# Shaping a minibinder for D-aminoacyl-tRNA deacylase

The target was a gammaproteobacterial D-aminoacyl-tRNA deacylase, an enzyme that removes D-amino acids mistakenly attached to tRNA. The site combined an exposed β-strand edge, a neighboring patch of largely nonpolar side chains, and a long loop.

Target sequence: MITLIQRVKEASVSIDSIKISSINAGILAFIAFTPADKEPQLIKMSDKILGYRIFSDDDGRMNRNIVDEKLDLLIVPQFTLAANTKSGTRPSFSCAANPQIGRDLFIQFLEIIKSKYRNIESGKFKENMDVSLINDGPVTFWLEVN

The binder was a 67-residue miniprotein that met this site mainly through its first strand and its helix.

Starting sequence: GPQEAKILSMEPSLDKNGIPVATVTLRDKDGRRFTATARQRKDDPDTTYAKLLAQAMNRVYRLIAAQ

Co-folded model of the target and the binder:
Amino acid sequence: MITLIQRVKEASVSIDSIKISSINAGILAFIAFTPADKEPQLIKMSDKILGYRIFSDDDGRMNRNIVDEKLDLLIVPQFTLAANTKSGTRPSFSCAANPQIGRDLFIQFLEIIKSKYRNIESGKFKENMDVSLINDGPVTFWLEVN
Amino acid sequence: GPQEAKILSMEPSLDKNGIPVATVTLRDKDGRRFTATARQRKDDPDTTYAKLLAQAMNRVYRLIAAQ
Repeated sequence: MITLIQRVKEASVSIDSIKISSINAGILAFIAFTPADKEPQLIKMSDKILGYRIFSDDDGRMNRNIVDEKLDLLIVPQFTLAANTKSGTRPSFSCAANPQIGRDLFIQFLEIIKSKYRNIESGKFKENMDVSLINDGPVTFWLEVN
Repeated sequence: GPQEAKILSMEPSLDKNGIPVATVTLRDKDGRRFTATARQRKDDPDTTYAKLLAQAMNRVYRLIAAQ
């Protein structure tokens, strides 16, 4: 399972110019699944996102996670993160879960992570989401679990 | 500082030599478009598009901040 996270002052998702979800300060997380992803990978990634130390402590060091700060998490599906870098004439998406499996994994992932933390909003497993944000940094990382 | 943006695209591709490239395009608060790329380096052959997209994202925010 693959995630790209960004620390934000705020973020939102709109579909057809209608805002469907929004957060204040916290994390914007783009997620993608591979065909090998099962419940253990979803659990591992949920713990990795919630525990990721990207917020400053009193000494100015990034030692605090989103749970420590009681901030918001916005989760957005983005299958292009699962594109593979093998040499060839085009990027390969064979490492991405097919759309039906990806949708089911997305629903399951939201259930798992919402069981661990309450301040969670999400996009929809749907094409053409508009994502808007105010960055807090920039602080951007990629996360991967196998 | 904080930079307002709308994500227009996050696209994996290959350049003319077959090198993996991630391209990110953002629109700032004034409607200006900013684009940045990140390429796979020879010294990082195991890089992923997620890593390249993260690098491109950070670069485009630096372009916006330089305004």

All structures and binding effects described here came from prediction, not measurement. Each design made one substitution in the reference, meaning the best design up to that point, initially the starting sequence.

## 1. Pro12 to Thr

Pro12, in the binder's first strand, nestled against the target's Thr80, Ala83, Pro91 and Phe93. In the prediction, the Thr variant looked like a worse binder than the reference and was dropped. Threonine kept Ala83 and Pro91 but lost Thr80 and Phe93, suggesting that proline's compact ring filled this hollow better.

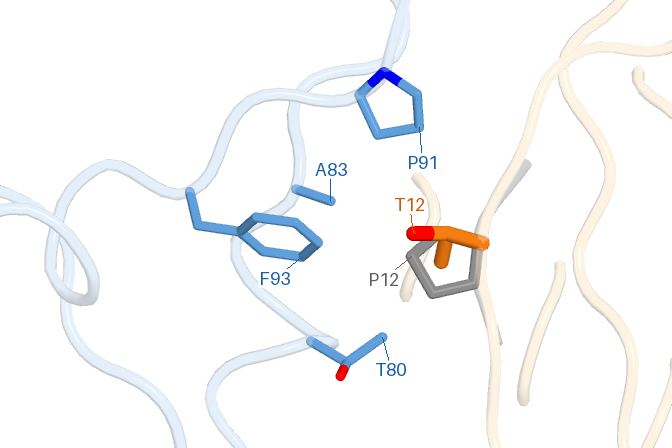
Pro12 (gray) to Thr (orange), with the target's Thr80, Ala83, Pro91 and Phe93 in blue. The close-ups each come from a single predicted structure, whose polar contacts are dashed; the text follows the consensus of the predictions, so the two can differ.

## 2. Tyr49 to His

Tyr49, on the binder's helix, lay against Ala83, Asn84, Thr85 and Pro91 of the target loop. Histidine was predicted to weaken binding, so tyrosine stayed. The smaller ring hydrogen-bonded to Thr85 but no longer reached Asn84 or Pro91, and binder Thr47 lost its backbone hydrogen bond to Thr85. The new bond probably could not repay those losses.

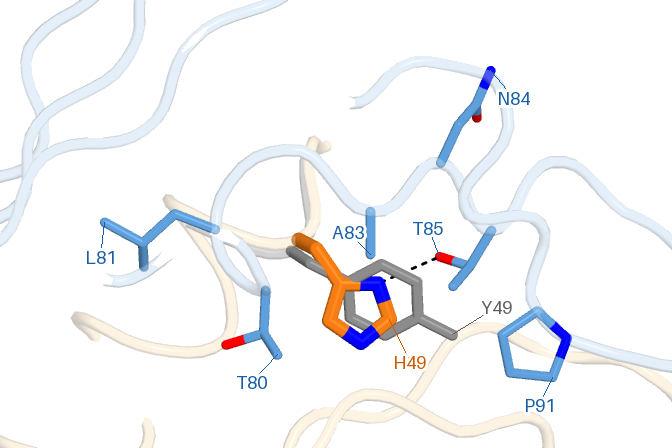
Tyr49 to His, beside the target's Ala83, Asn84, Thr85 and Pro91.

## 3. Pro2 to Asp

Pro2, in the binder's N-terminal tail, touched the target's Lys9. For the Asp variant, predicted affinity stayed about level, and the reference was retained. Aspartate found no lasting partner, not even the positively charged Lys9. Binder Gln3 lost some contact with target Asn135 while the helix gained contacts elsewhere, changes that may have offset each other.

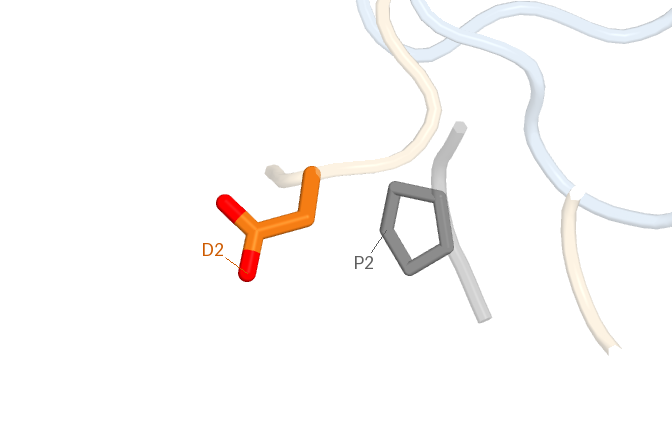
Pro2 to Asp, with the old binder laid onto the new pose and no target residue close enough to draw.

## 4. Tyr49 to Trp

Tryptophan replaced the binder tyrosine that rested on the target's Ala83, Asn84, Thr85 and Pro91. The modelled variant appeared to bind less well and was set aside. It kept all those partners and added hydrogen bonds to the Ala83 and Asn84 backbone, although binder Gln3 stopped packing against target Asn135. The contacts did not clearly explain the result.

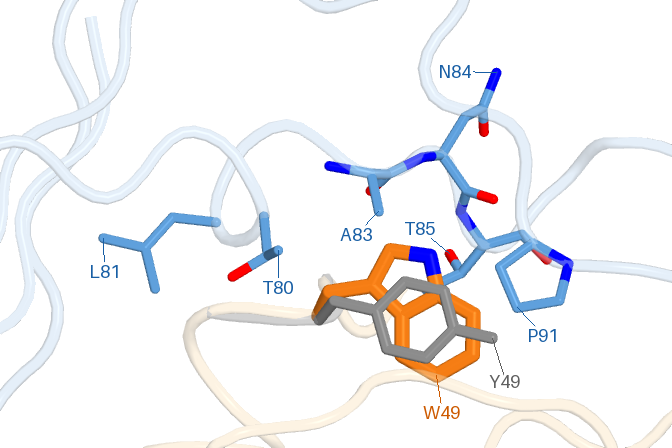
Tyr49 to Trp, with the target's Ala83, Asn84, Thr85 and Pro91.

## 5. Pro12 to Asp

This design put aspartate where binder Pro12 met the target's Thr80, Ala83, Pro91 and Phe93. The substitution was predicted to weaken binding and was not kept. Aspartate only grazed Thr80 and Ala83. Like threonine, it seemed unable to replace the ring's packing, and its charge probably suited this mostly nonpolar hollow poorly.

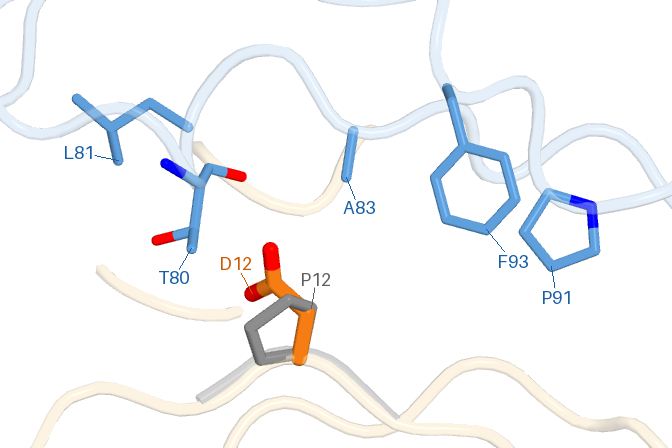
Pro12 to Asp, near the target's Thr80, Ala83, Pro91 and Phe93.

## 6. Ala54 to Leu

Ala54, midway along the binder's helix, touched the target's Leu4. With leucine there, computed affinity fell sharply, and alanine remained. Leucine reached both Leu4 and Thr140, but Thr140 lost its contact with binder Met57 and its hydrogen bond with binder Asn58. The extra bulk likely disturbed how the helix sat on the target.

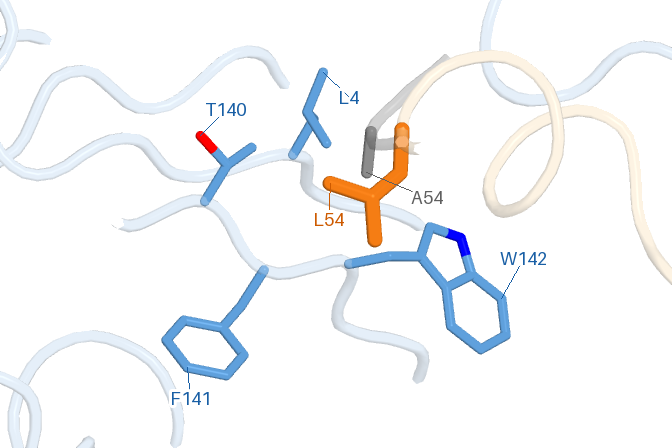
Ala54 to Leu, facing the target's Leu4, Thr140, Phe141 and Trp142.

## 7. Leu53 to Phe

Leu53, also on the binder's helix, only brushed the target's Leu4 and Leu81. The Phe variant looked like a better binder in the prediction and became the reference. Its ring settled against target Thr80 and Leu81, plausibly filling space that leucine had left empty. Nearby, binder Ala50 gained contact with target Trp142, while binder Ala54 lost touch with Leu4.

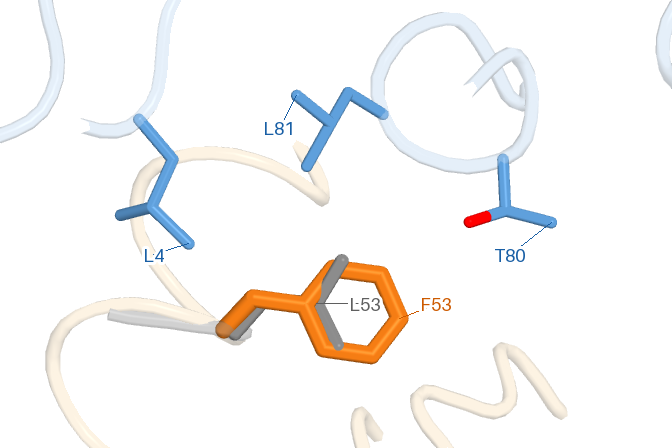
Leu53 to Phe, with the target's Leu4, Thr80 and Leu81.

## 8. Leu14 to Phe

Leu14, in the binder's first strand, leaned on Thr89, Arg90 and Pro91 of the target loop. Phenylalanine was predicted to leave binding essentially unchanged and was not adopted. It kept those partners and also reached Thr85 and Gly88, so covering more of this loop apparently brought little benefit.

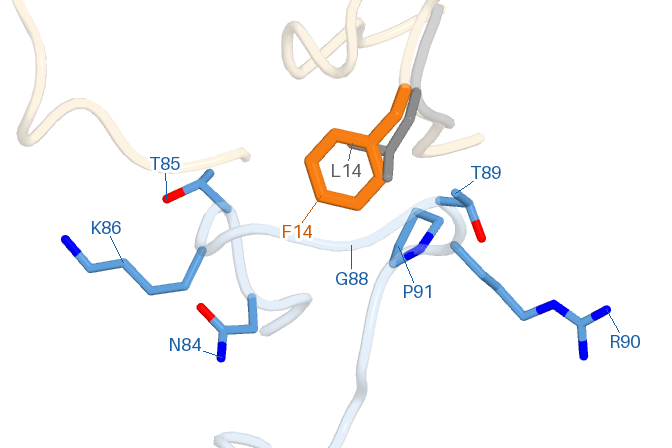
Leu14 to Phe, beside the target's Thr85, Gly88, Thr89, Arg90 and Pro91.

## 9. Pro2 to Gly

Glycine replaced the binder proline that touched target Lys9. Predicted affinity rose, and this design, which also carried Phe53, became the reference. The Gly2 backbone hydrogen-bonded to target Asn135, and binder Gly1 paired with the backbone of target Gly137. Since aspartate had not helped, removing proline seemed insufficient by itself. Glycine's flexibility probably let the tail lie along the target.

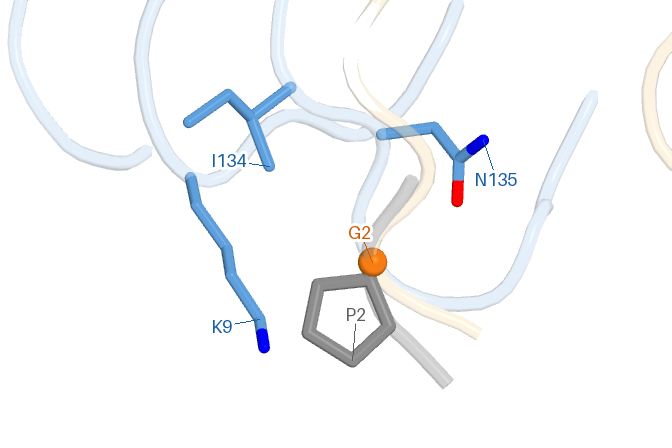
Pro2 to Gly, near the target's Lys9, Ile134 and Asn135.

## 10. Thr37 to Arg

Thr37, in the binder's third strand, had no persistent contact with the target. The modelled Arg variant looked neither better nor worse, leaving the reference in place. Arginine found no partner either, as expected for a position outside the interface.

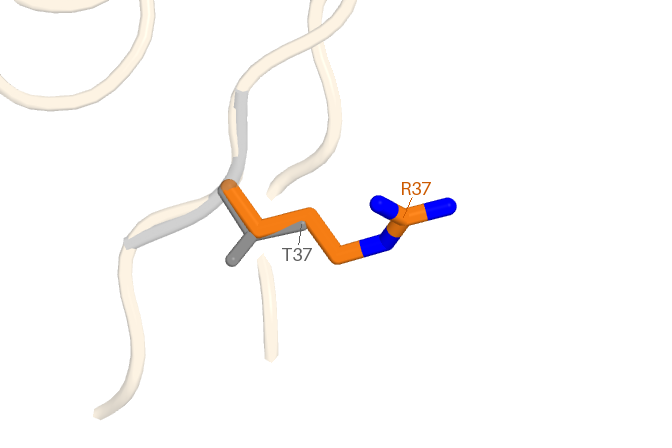
Thr37 to Arg, with no target residue near enough to draw.

## 11. Ala54 to Leu alongside Gly2 and Phe53

In the current reference, binder Ala54 touched the target's Trp142. Leucine was predicted to weaken binding here too and was rejected. It added contacts with Leu4 and Thr140, but binder Asn58 again lost its hydrogen bond to Thr140, and binder Gly2 lost its bonds to target Asn135. Both backgrounds suggested too little room for leucine.

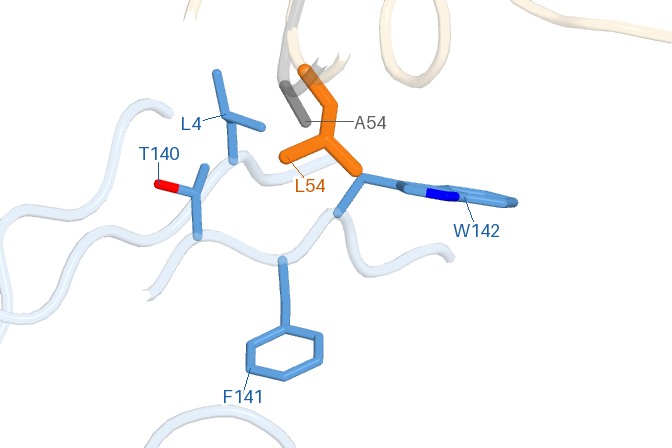
Ala54 to Leu, among the target's Leu4, Thr140, Phe141 and Trp142.

## 12. Met10 to Gln

Met10, in the binder's first strand, pressed against the target's Phe30 and Gln78, while its backbone hydrogen-bonded to Thr80. For the Gln variant, computed affinity dropped steeply, so methionine stayed. Glutamine made only glancing contact with target Leu4, Phe30, Gln78 and Thr80. Though similar in length, it ends in a polar amide, probably a poor match for this greasy patch.

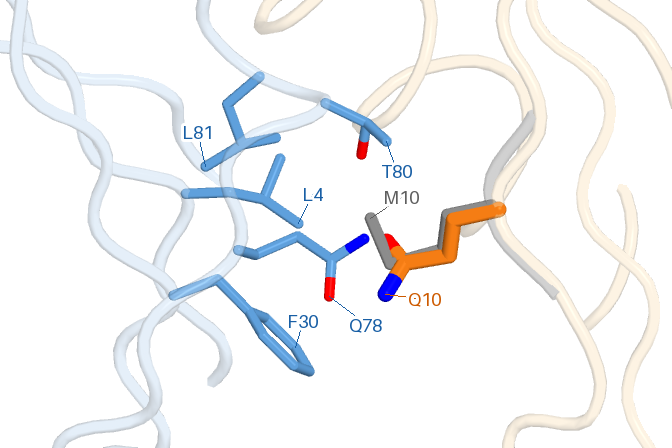
Met10 to Gln, with the target's Leu4, Phe30, Gln78 and Thr80.

## 13. Leu14 to Arg

Arginine took the place of binder Leu14 against the target's Thr89, Arg90 and Pro91. In the prediction it bound about as well as the reference, which was kept. Arginine hydrogen-bonded to the loop backbone at Asn84, Thr85, Ser87, Gly88 and Arg90. Those bonds may simply have replaced ones made with water.

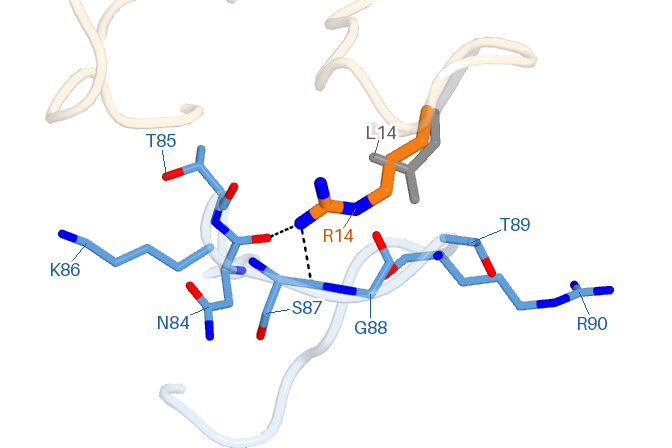
Leu14 to Arg, beside the target's Asn84 through Arg90.

## 14. Leu14 to Lys

Lysine came next at binder Leu14, the neighbor of target Thr89, Arg90 and Pro91. It was predicted to make little difference to binding and was not carried forward. It preserved those contacts and hydrogen-bonded to the backbone of Thr85, Ser87 and Gly88. The cost of stripping water from a charged group may have cancelled any gain.

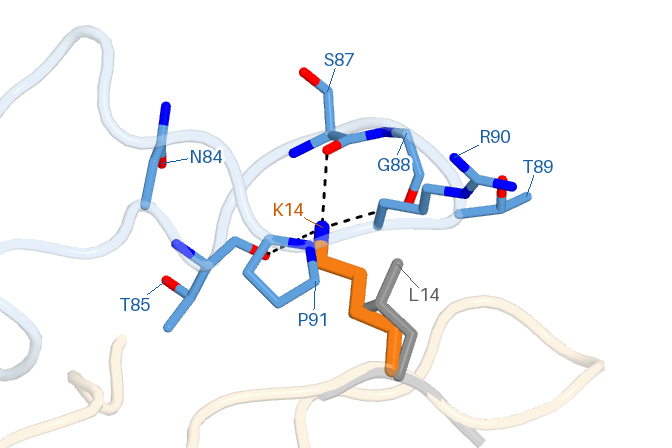
Leu14 to Lys, with the target's Thr85 and Ser87 through Pro91.

## 15. Leu14 to Tyr

This design set tyrosine where binder Leu14 touched target Thr89, Arg90 and Pro91. Expected affinity held roughly level, and leucine remained. Tyrosine covered more of the loop and hydrogen-bonded to its backbone from Asn84 through Ser87. Even together, packing and polar bonds seemed to earn little here.

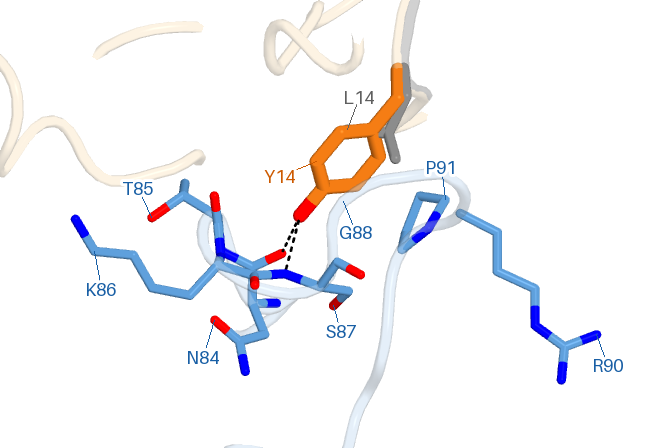
Leu14 to Tyr, near the target's Asn84 through Gly88, Arg90 and Pro91.

## 16. Asn58 to Tyr

Asn58, on the binder's helix, hydrogen-bonded to the target's Thr140. The modelled Tyr variant looked like a weaker binder and was discarded. Tyrosine traded that bond for contact with target Pro138. Hydrogen bonds from binder Tyr61 to target Gln6 and from binder Gly2 to target Asn135 also vanished, suggesting that the large ring unsettled this end of the interface.

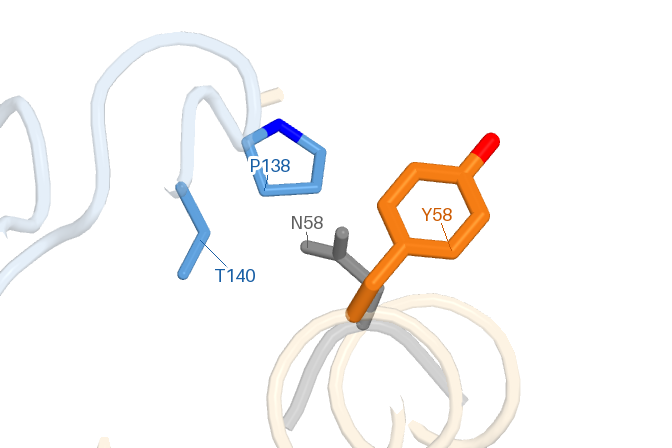
Asn58 to Tyr, with the target's Pro138 and Thr140.

## 17. Leu14 to Ala

Alanine shortened the binder side chain that lay on target Thr89, Arg90 and Pro91. Binding was predicted to stay much the same, and the reference stood. Of those partners, only Thr89 remained, implying that leucine's loop contacts had contributed little.

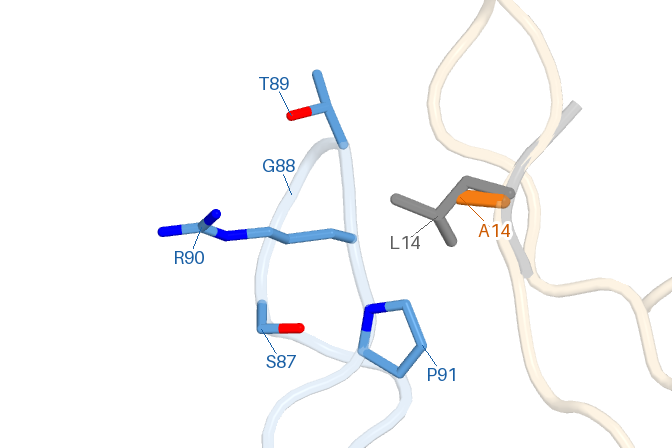
Leu14 to Ala, beside the target's Ser87 through Pro91.

## 18. Gln3 to Tyr

Gln3, in the binder's tail, rested against target Asn135 and hydrogen-bonded to it through both backbone and side chain. With tyrosine, predicted affinity fell, so glutamine was retained. The backbone bonds and packing survived, leaving the lost side-chain hydrogen bond as the likely cause.

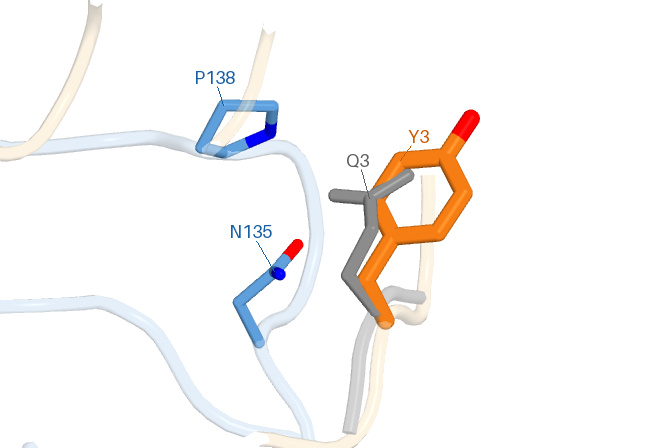
Gln3 to Tyr, near the target's Asn135 and Pro138.

## The resulting design

The best design carried Leu53 to Phe and Pro2 to Gly. It was predicted to bind far better than the start, with a confidently modelled interface.

Final sequence: GGQEAKILSMEPSLDKNGIPVATVTLRDKDGRRFTATARQRKDDPDTTYAKLFAQAMNRVYRLIAAQ

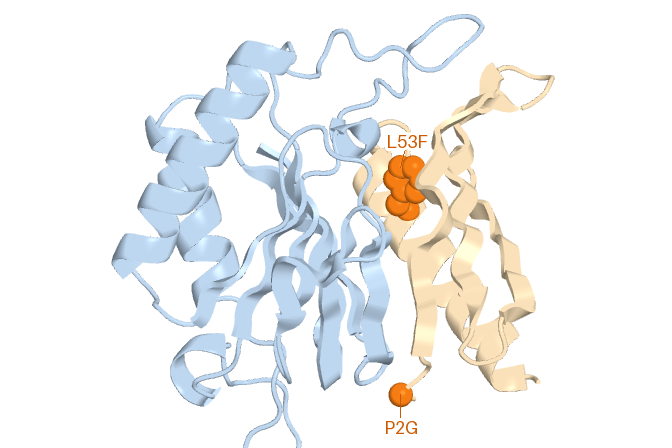
The whole final complex, with the target in pale blue, the binder in pale orange and the side chains that differ from the start as orange spheres.

## What this target wants from a binder

The predictions favored a binder that followed the target's strand edge, backbone to backbone. Binder Ile7, Ala5 and Gln3 paired with target Val131, Leu133 and Asn135, and glycine at position 2 extended the pairing to the binder's N-terminus. Binder Lys6 formed a salt bridge with target Asp130, and binder Tyr61 hydrogen-bonded to target Gln6, though neither was varied.

Beside that edge, the predictions favored closely fitted binder side chains: nonpolar methionine at 10 against target Phe30, proline at 12 by target Phe93, tyrosine at 49 on the loop, and phenylalanine at 53 against target Thr80 and Leu81. They also preferred a small alanine at 54, and amides at 3 and 58 that could hydrogen-bond to target Asn135 and Thr140.

They argued against polar replacements at binder positions 10 and 12, a smaller or larger ring at 49, and added bulk at 3, 54 or 58. Position 14 tolerated every residue tried without improving, and arginine at 37 made no evident difference. Extra contacts alone were a poor guide: the predicted gains came with filling a loosely packed spot and extending the backbone pairing.